# A nanobody against a Neisseria SMI1/KNR4 family protein

Target, an SMI1/KNR4 family protein from Neisseria: MWYEKFDFLSREAPASDEDLACFFQTADKNIGDEGICALAQAFPEAGVMEKFAATGLRLPDYFYIPEEMGQLWRYALSGEIEGNGREFGYFSPKDVVEFYFSYEFWFYAPHFLPVAFDGGGIFYAYDFRQPDDLRIVLADSGFYGEKEGEYTLAGKTLAEVLSREPD

Starting nanobody, numbered sequentially along the chain: QVKLEESGGGLVQAGGSLRLSCAASGRTDSIFAMGWFRQTPGKERELVAAILWNTGTLHYADSVKGRFTISRDNAKSTVYLQMNSLKPEDTAVYYCAARSGYDGEIYWGPGTQVTVSS

Here is the predicted structure of the unmutated complex.
């Protein structure tokens, strides 16, 4: 398995089938008219009602679990991998969905599915603008976007990205 | 739409401290995030610290964790970067940035030089 080449600083127990199914179920359960109202009450300055009305309040239909990510989750629900002097703290399926909404990727970079954090303000995300040819991008917390200069292309697979020498 | 102005840069010896300030003016009522980037000649800007305005969530680059602290003034659209235990590799132009939720754009300040001598 591709992840066996890398050192885990920490990891959780393997994901169950229910954990993986949560990827699609959590967004629908937590986002609805009540969910919008709760978020708008918690974050009154964020314009939550206007933003959520535009998105339809669930994961885009073109999102799927990349095979390499599914393999990683079935090895460990979440964890921290060290590769070439960088850290890769990847999220559980539930947290991927929650962070897509709470970090407002759905508004600023709707095709970017964040799957990991480097601990230094950078998200690793799958770029679903070409869903048949996924790429991994780096996105600065709070400043991610799909325009040139708002992300960095990192590679095509997690193994490739984690094997690269530090810049 | 949003105008940013940094202050507090300068020359300091290694191990010293500086505090940067960034005031936002204009359409500041829907700022999503503010933060600090830095750039050395010939390299791209890199994130130093960010604060998500609505949640208060803080993020720091690994190279500055434990030494730098981002904070905000809730009464003003102003962020600060307290830089302690400065090292020569922290020498850069520091840019304030703000992400507007109104138009979705990123606005940049003109930058302030920080120089850390050995």
């Amino acid at each position: 398995m591709w992840y066996e080449k890398f050192d885990f600083l920490s990891r959780e127990a393997p994901a169950s089938d229910e954990d993986l199914a949560c990827f699609f179920q959590t967004a629908d359960k937590n986002i609805g008219d009540e969910g919008i109202c709760a978020l708008a009450q918690a974050f009154p300055e964020a314009g939550v009602m206007e933003k959520f009305a535009a998105t339809g309040l669930r994961l885009p239909d073109y999102f799927y679990i990349p095979e390499e990510m599914g393999q990683l989750w079935r090895y460990a629900l979440s964890g921290e991998i060290e590769g070439n002097g960088r850290e890769f703290g990847y999220f559980s399926p539930k947290d991927v969905v929650e962070f897509y909404f709470s970090y407002e990727f759905w508004f600023y970079a709707p095709h970017f599915l964040p799957v990991a954090f480097d601990g230094g303000g950078i998200f690793y995300a799958y770029d679903f603008r070409q869903p048949d040819d996924l790429r991994i991008v780096l996105a600065d917390s709070g400043f991610y976007g799909e325009k040139e200069g708002e992300y960095t292309l990192a590679g095509k697979t997690l193994a490739e990205v984690l094997s690269r020498e530090p810049d | 739409q949003v105008k940013l102005e940094e202050s507090g840069g300068g020359l300091v010896q290694a191990g010293g401290s500086l505090r940067l300030s960034c005031a936002a003016s204009g359409r500041t009522d829907s700022i999503f995030a503010m933060g600090w980037f830095r750039q050395t000649p010939g390299k791209e800007r890199e994130l130093v610290a960010a604060i998500l305005w609505n949640t208060g969530t803080l993020h720091y680059a690994d190279s500055v964790k434990g030494r730098f602290t981002i904070s905000r003034d809730n009464a003003k659209s102003t962020v600060y970067l307290q830089m302690n235990s400065l090292k020569p590799e922290d020498t850069a132009v520091y840019y304030c940035a703000a992400r507007s939720g109104y138009d979705g754009e990123i606005y940049w300040g003109p930058g302030t030089q920080v120089t850390v001598s050995s």

All structures and binding changes described here were predicted by a computational model, and none was measured.

## Threonine 55 to leucine, glycine 104 to lysine

In the starting binder, which was the first reference, Thr55 of CDR2 had no lasting target contact, and Gly104 of CDR3 grazed target Tyr108. The predicted verdict on the pair was improved binding.

Leu55 lay against target Tyr103, while Lys104 rested on target Phe107 and Tyr108 and hydrogen-bonded to the Phe107 backbone. Both longer side chains probably helped by covering aromatic surface, although their shares could not be separated. This mutant became the reference.

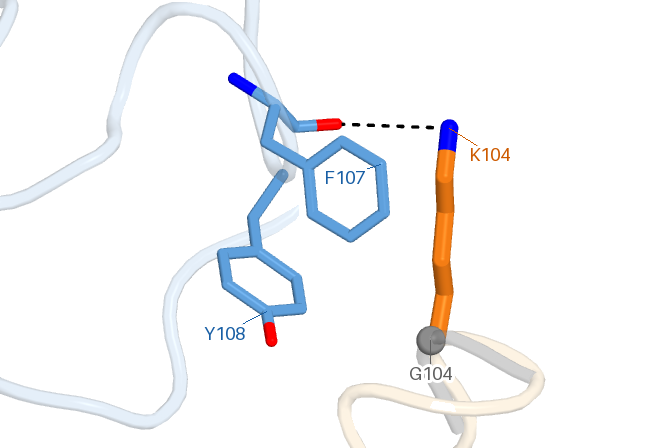
Glycine 104 to lysine, with the old residue in gray, the new in orange, and target Phe107 and Tyr108 in blue. Each close-up shows one of several predicted models, with close polar atoms joined by dashes; the text counts only contacts that most of the models share.

## Leucine 52 to isoleucine, lysine 104 to glycine

Binder Leu52, in CDR2, touched target Tyr103 and Gly142, and Lys104 held target Phe107 and Tyr108. With these mutations, the binder was predicted to bind far less tightly, and the reference stood.

Ile52 kept only Tyr103, and Gly104 merely brushed target Phe43 and Tyr108. Losing the lysine's packing and hydrogen bond was the likelier cause. New contacts from binder His59 and Tyr102 did not compensate.

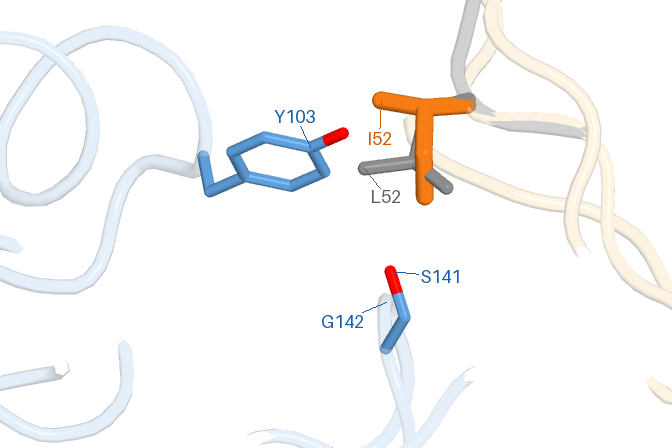
Leucine 52 to isoleucine near target Tyr103, Ser141 and Gly142, with the reference overlaid on the mutant's pose.

## Phenylalanine 32 to tyrosine, methionine 34 to tryptophan

In the binder's CDR1, Phe32 sat against target Glu104, Tyr108 and Gly142, and Met34 just reached target Phe143. Checked in silico, the pair looked like a large downgrade and was dropped.

The model found no reliable bound arrangement. Position 34 usually points into a nanobody's core, so tryptophan may have distorted the loop, though the added hydroxyl at 32 could also have contributed.

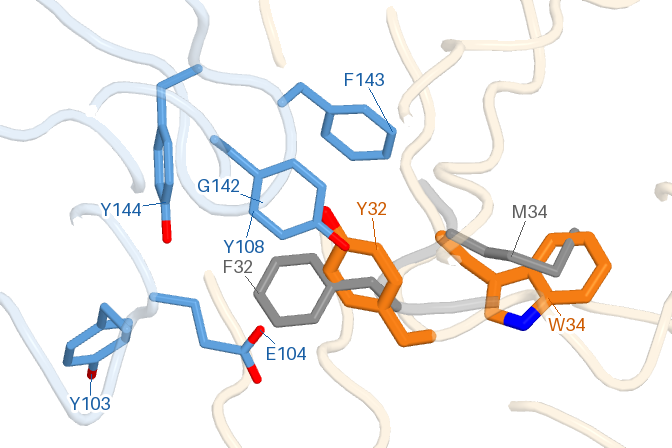
Phenylalanine 32 to tyrosine and methionine 34 to tryptophan, overlaid on the reference pose near target Glu104, Tyr108 and Phe143.

## Glycine 35 to arginine, arginine 99 to tryptophan, serine 100 to alanine

Binder Arg99, in CDR3, lay against target Tyr108 and Phe143 and hydrogen-bonded to the Tyr144 backbone. Binder Gly35 and Ser100 lightly touched Phe143 and Tyr108, respectively. The computed verdict was much worse binding, leaving the reference unchanged.

No dependable complex emerged. Arginine was probably too large for position 35, and tryptophan was unlikely to reproduce Arg99's flexible stem and polar tip.

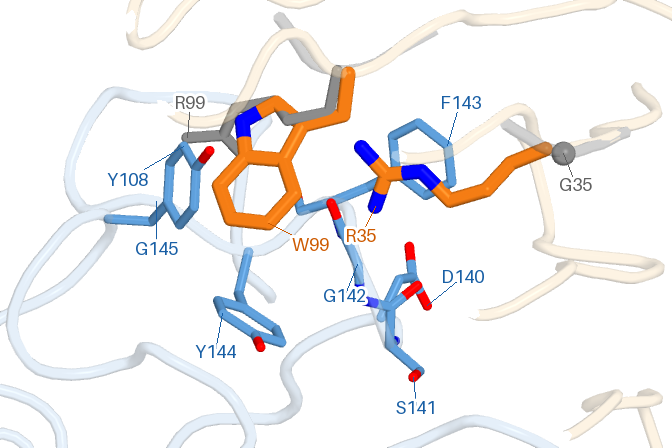
Arginine 99 to tryptophan and glycine 35 to arginine, overlaid on the reference pose near target Tyr108, Phe143 and Tyr144.

## Threonine 57 to leucine, glycine 101 to isoleucine

Binder Thr57, in CDR2, skimmed target Tyr103, and Gly101, in CDR3, skimmed target Phe107 and Tyr108. With both enlarged, the binder appeared in the model to bind far less tightly, and neither mutation was kept.

Its placement was uncertain. A branched residue at 101 may have crowded the target or prevented a turn that glycine allowed.

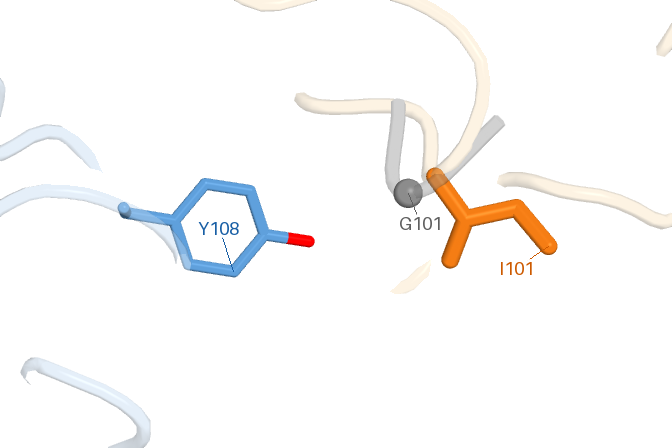
Glycine 101 to isoleucine, overlaid on the reference pose beside target Tyr108.

## Alanine 33 to glutamate, asparagine 54 to lysine

Binder Ala33, in CDR1, fitted against target Gly142 and Phe143, while Asn54, in CDR2, hardly reached target Glu104. In silico, this mutant looked like a severe step down and was set aside.

It could not be placed convincingly. Burying a carboxylate where a methyl group had met an aromatic ring was a plausible cost, but the lysine's part remained unknown.

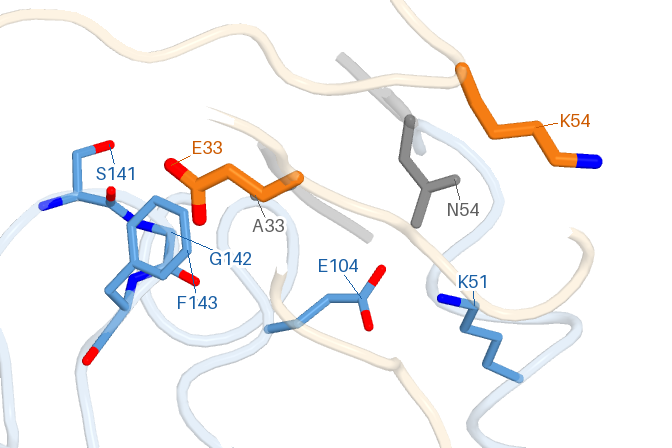
Asparagine 54 to lysine and alanine 33 to glutamate, overlaid on the reference pose near target Glu104, Gly142 and Phe143.

## Histidine 59 to phenylalanine, arginine 99 to leucine, serine 100 to tryptophan

Binder His59, in CDR2, touched target Tyr103, Phe117, Gly121 and Ser141, hydrogen-bonding to the last. Binder Arg99 bridged target Tyr108 and Phe143, and Ser100 grazed that tyrosine. Predicted binding worsened greatly, and the reference stayed.

The binder adopted a different pose, with Phe59 on target Ala46, Val48 and Lys51, Leu99 on target Ala42, and Trp100 lacking a stable partner. Removing two hydrogen-bonding side chains probably cost it the anchors of its original orientation.

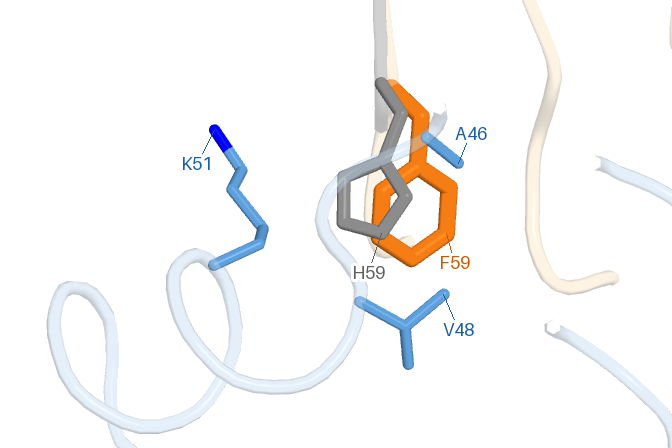
Histidine 59 to phenylalanine near target Ala46, Val48 and Lys51, with the reference overlaid on the mutant's pose.

## Arginine 99 to glutamine, glycine 101 to proline

These CDR3 mutations replaced the arginine bonded to the target's Tyr144 backbone and the glycine beside target Phe107 and Tyr108. With them, the binder was expected to bind far less tightly, so both were discarded.

No clear binding mode was found. Glutamine, though polar, may have been too short, and proline may have forced the loop out of shape.

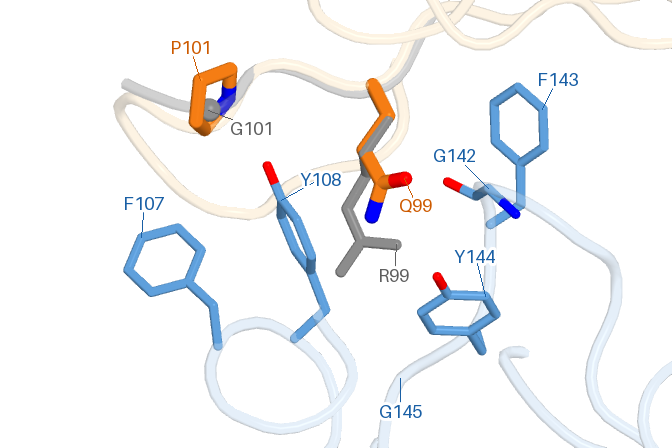
Arginine 99 to glutamine and glycine 101 to proline, overlaid on the reference pose near target Tyr108, Phe143 and Tyr144.

## Phenylalanine 32 to threonine, glycine 35 to serine

Binder Phe32 covered target Glu104, Tyr108 and Gly142, and Gly35 lay at the edge of target Phe143. The computational check indicated a large downgrade, and the reference was retained.

Without a trustworthy complex, the cause was unclear. Even serine may have been too large at 35, or the branched threonine may have disturbed CDR1.

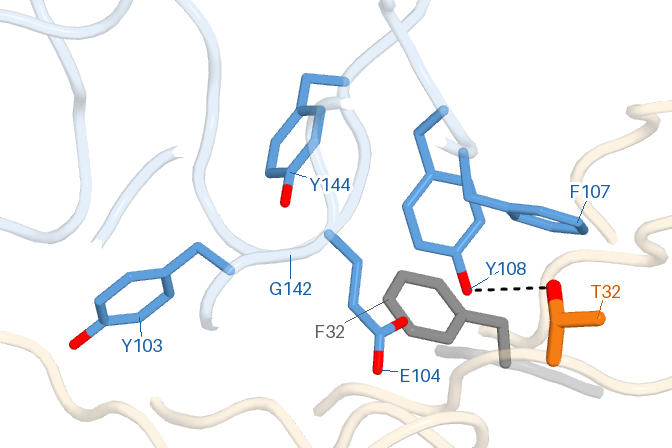
Phenylalanine 32 to threonine, with target Glu104, Tyr108 and Gly142.

## Phenylalanine 32 to lysine, leucine 52 to isoleucine, tryptophan 53 to isoleucine

Binder Phe32, on target Glu104, Tyr108 and Gly142, was now replaced along with Leu52, on target Tyr103 and Gly142, and Trp53, which had no regular partner. The modelled verdict was improved binding, and all three mutations entered the reference.

Lys32 reached target Ala42, Ile52 met target Ser141, and Ile53 remained unengaged. Binder His59 switched its hydrogen bond from target Ser141 to Tyr103. A flexible cation may have suited this acidic target, but the contacts did not clearly explain the gain.

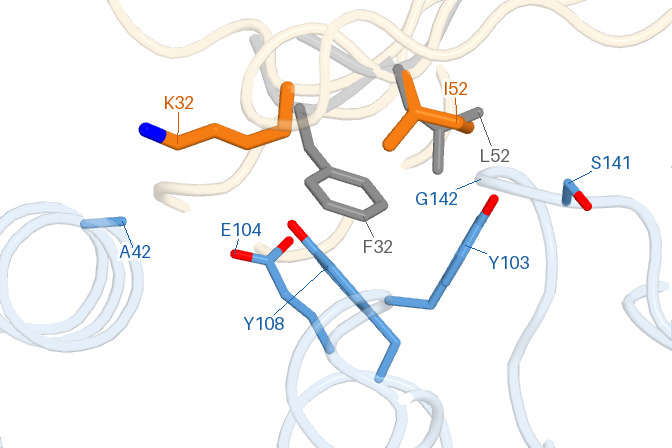
Phenylalanine 32 to lysine and leucine 52 to isoleucine near target Ala42, Glu104 and Ser141, with the earlier binder overlaid on the mutant's pose.

## Alanine 33 to valine, leucine 55 to threonine, lysine 104 to methionine

Binder Ala33 touched target Gly142 and Phe143, Leu55 covered target Ser102 and Tyr103, and Lys104 held target Phe107 and Tyr108. With all three replaced, the binder was predicted to bind much more weakly, and the reference stood.

Val33 kept alanine's partners, but Thr55 disengaged and Met104 made only glancing contact, without a hydrogen bond. Binder Ala50 gained target Phe143, while binder Phe37, Leu47 and Ile52 lost target Asp140, Gly121 and Ser141, respectively. Valine's bulk may have shifted the binder, compounding the direct losses.

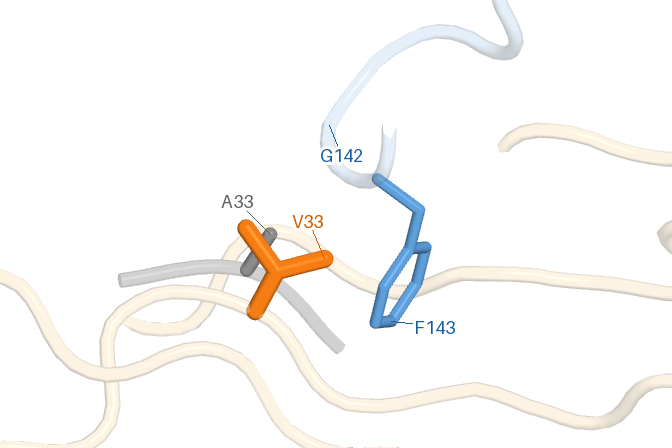
Alanine 33 to valine, with target Gly142 and Phe143.

## Alanine 33 to leucine, glycine 35 to leucine

Both small binder residues faced target Phe143, Ala33 closely and Gly35 marginally. Examined in silico, the two leucines looked like a major setback and were not adopted.

No credible complex formed. Although leucine often suits an aromatic partner, here it probably took up room that the ring needed.

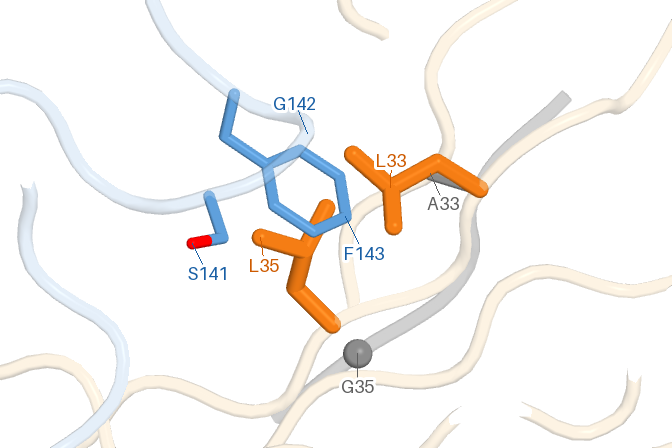
Alanine 33 to leucine and glycine 35 to leucine, overlaid on the reference pose near target Ser141, Gly142 and Phe143.

## Isoleucine 52 to tryptophan, arginine 99 to valine, serine 100 to valine

Binder Ile52 touched target Ser141, Arg99 engaged target Tyr108, Phe143 and Tyr144, and the backbone of Ser100 hydrogen-bonded to target Tyr108. The predicted verdict was far weaker binding, so the reference remained.

The bound geometry was unresolved. Valine at 99 lacked arginine's reach and hydrogen-bonding tip, and tryptophan may have overfilled position 52.

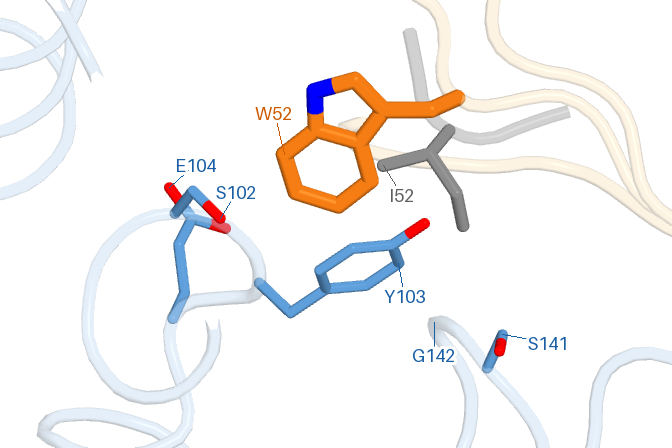
Isoleucine 52 to tryptophan, overlaid on the reference pose near target Tyr103, Ser141 and Gly142.

## Alanine 33 to aspartate, leucine 55 to phenylalanine

Binder Ala33 rested on target Gly142 and Phe143, and Leu55 on target Ser102 and Tyr103. With aspartate and phenylalanine there, computed binding was far looser, and the mutant was dropped.

The model settled on no orientation. As with glutamate, burying a charge at 33 was the likely problem, which left phenylalanine's own effect unknown.

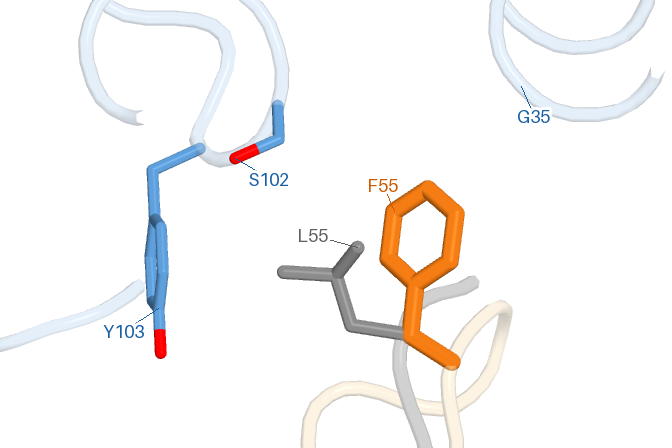
Leucine 55 to phenylalanine, overlaid on the reference pose beside target Ser102 and Tyr103.

## Asparagine 54 to aspartate, glycine 101 to valine

Binder Asn54 brushed target Ser102 and Glu104, while Gly101 lightly touched target Ala42, Phe43, Phe107 and Tyr108. In silico, the pair looked like a steep downgrade and was not kept.

No reliable contacts could be assigned. Aspartate may have repelled target Glu104, and valine may have been too bulky or stiff for the glycine's place.

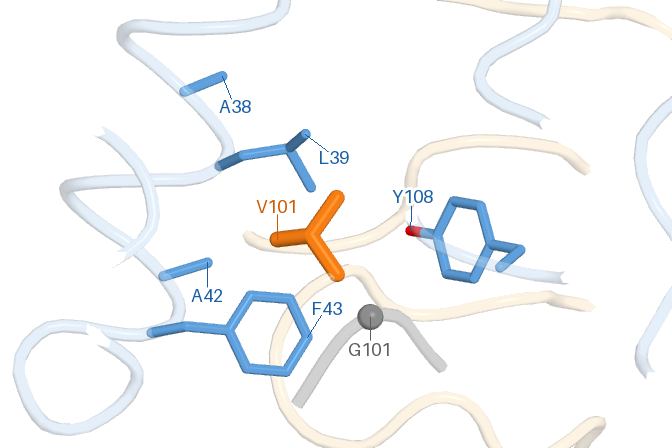
Glycine 101 to valine, with target Ala42, Phe43 and Tyr108.

## Methionine 34 to leucine, glycine 56 to aspartate

Binder Met34 scarcely touched target Phe143, and Gly56, in CDR2, had no consistent partner. The computed verdict was improved binding, making this mutant the reference.

Leu34 and Asp56 gained no contacts themselves, but binder Asn54 now hydrogen-bonded to the target's Ser102 backbone. The benefit was probably indirect, through better positioning of the loops, and could not be assigned to either mutation.

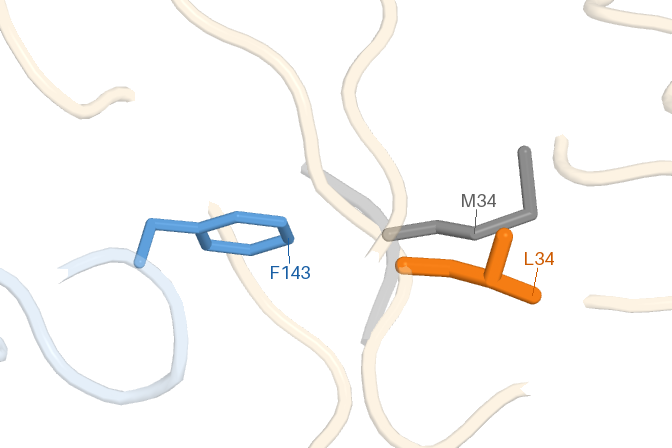
Methionine 34 to leucine, with target Phe143.

## Asparagine 54 to threonine, alanine 98 to phenylalanine

Binder Asn54 held the target's Ser102 backbone, and Ala98, in CDR3, grazed target Phe143. With these mutations, the binder was predicted to bind less tightly, and neither was retained.

Thr54 hydrogen-bonded to target Glu104 instead, while Phe98 still only grazed Phe143. The new bond may have been a poorer substitute, or the ring may have added strain without useful contact.

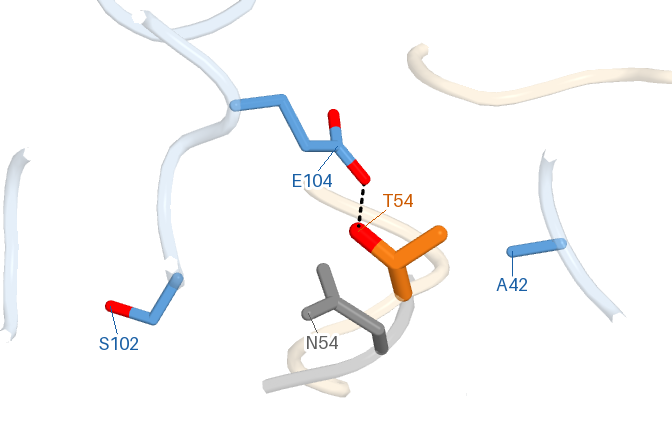
Asparagine 54 to threonine, with target Ala42, Ser102 and Glu104.

## The resulting nanobody

The best design was the last reference, predicted to bind far better than the start. It combined phenylalanine 32 to lysine, methionine 34 to leucine, leucine 52 to isoleucine, tryptophan 53 to isoleucine, threonine 55 to leucine, glycine 56 to aspartate and glycine 104 to lysine.

Final sequence: QVKLEESGGGLVQAGGSLRLSCAASGRTDSIKALGWFRQTPGKERELVAAIIINLDTLHYADSVKGRFTISRDNAKSTVYLQMNSLKPEDTAVYYCAARSGYDKEIYWGPGTQVTVSS

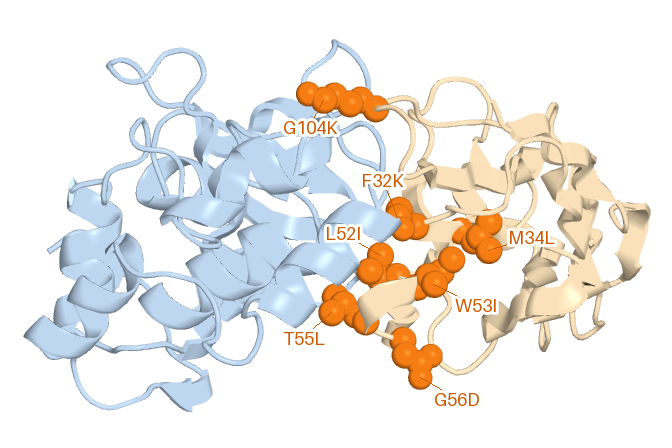
The final complex, with the target in pale blue, the binder in pale orange and the mutated side chains as orange spheres.

## What the predictions favored

The predictions favored a close fit around target Phe143, supplied by binder Ala33, Phe37, Ala97, Arg99 and Ile106. Target Tyr103 was best served by aliphatic binder residues at 52 and 55 and a hydrogen-bonding His59. Long, basic side chains at binder 99 and 104 both covered aromatic rings and bonded to the target backbone. Around these, binder Asn54 bonded to the target's Ser102 backbone, Lys32 lay against target Ala42, Phe43 and Glu104, and Glu105 paired with target Lys147.

The predictions disfavored mutants that enlarged binder Ala33, Gly35 or Gly101, put an acid at 33, or replaced Asn54, His59, Arg99 or Lys104. Because the mutations came in groups, these preferences remained inferences. Together they favored small residues where the target came closest, and longer ones where an aromatic face or backbone partner lay within reach.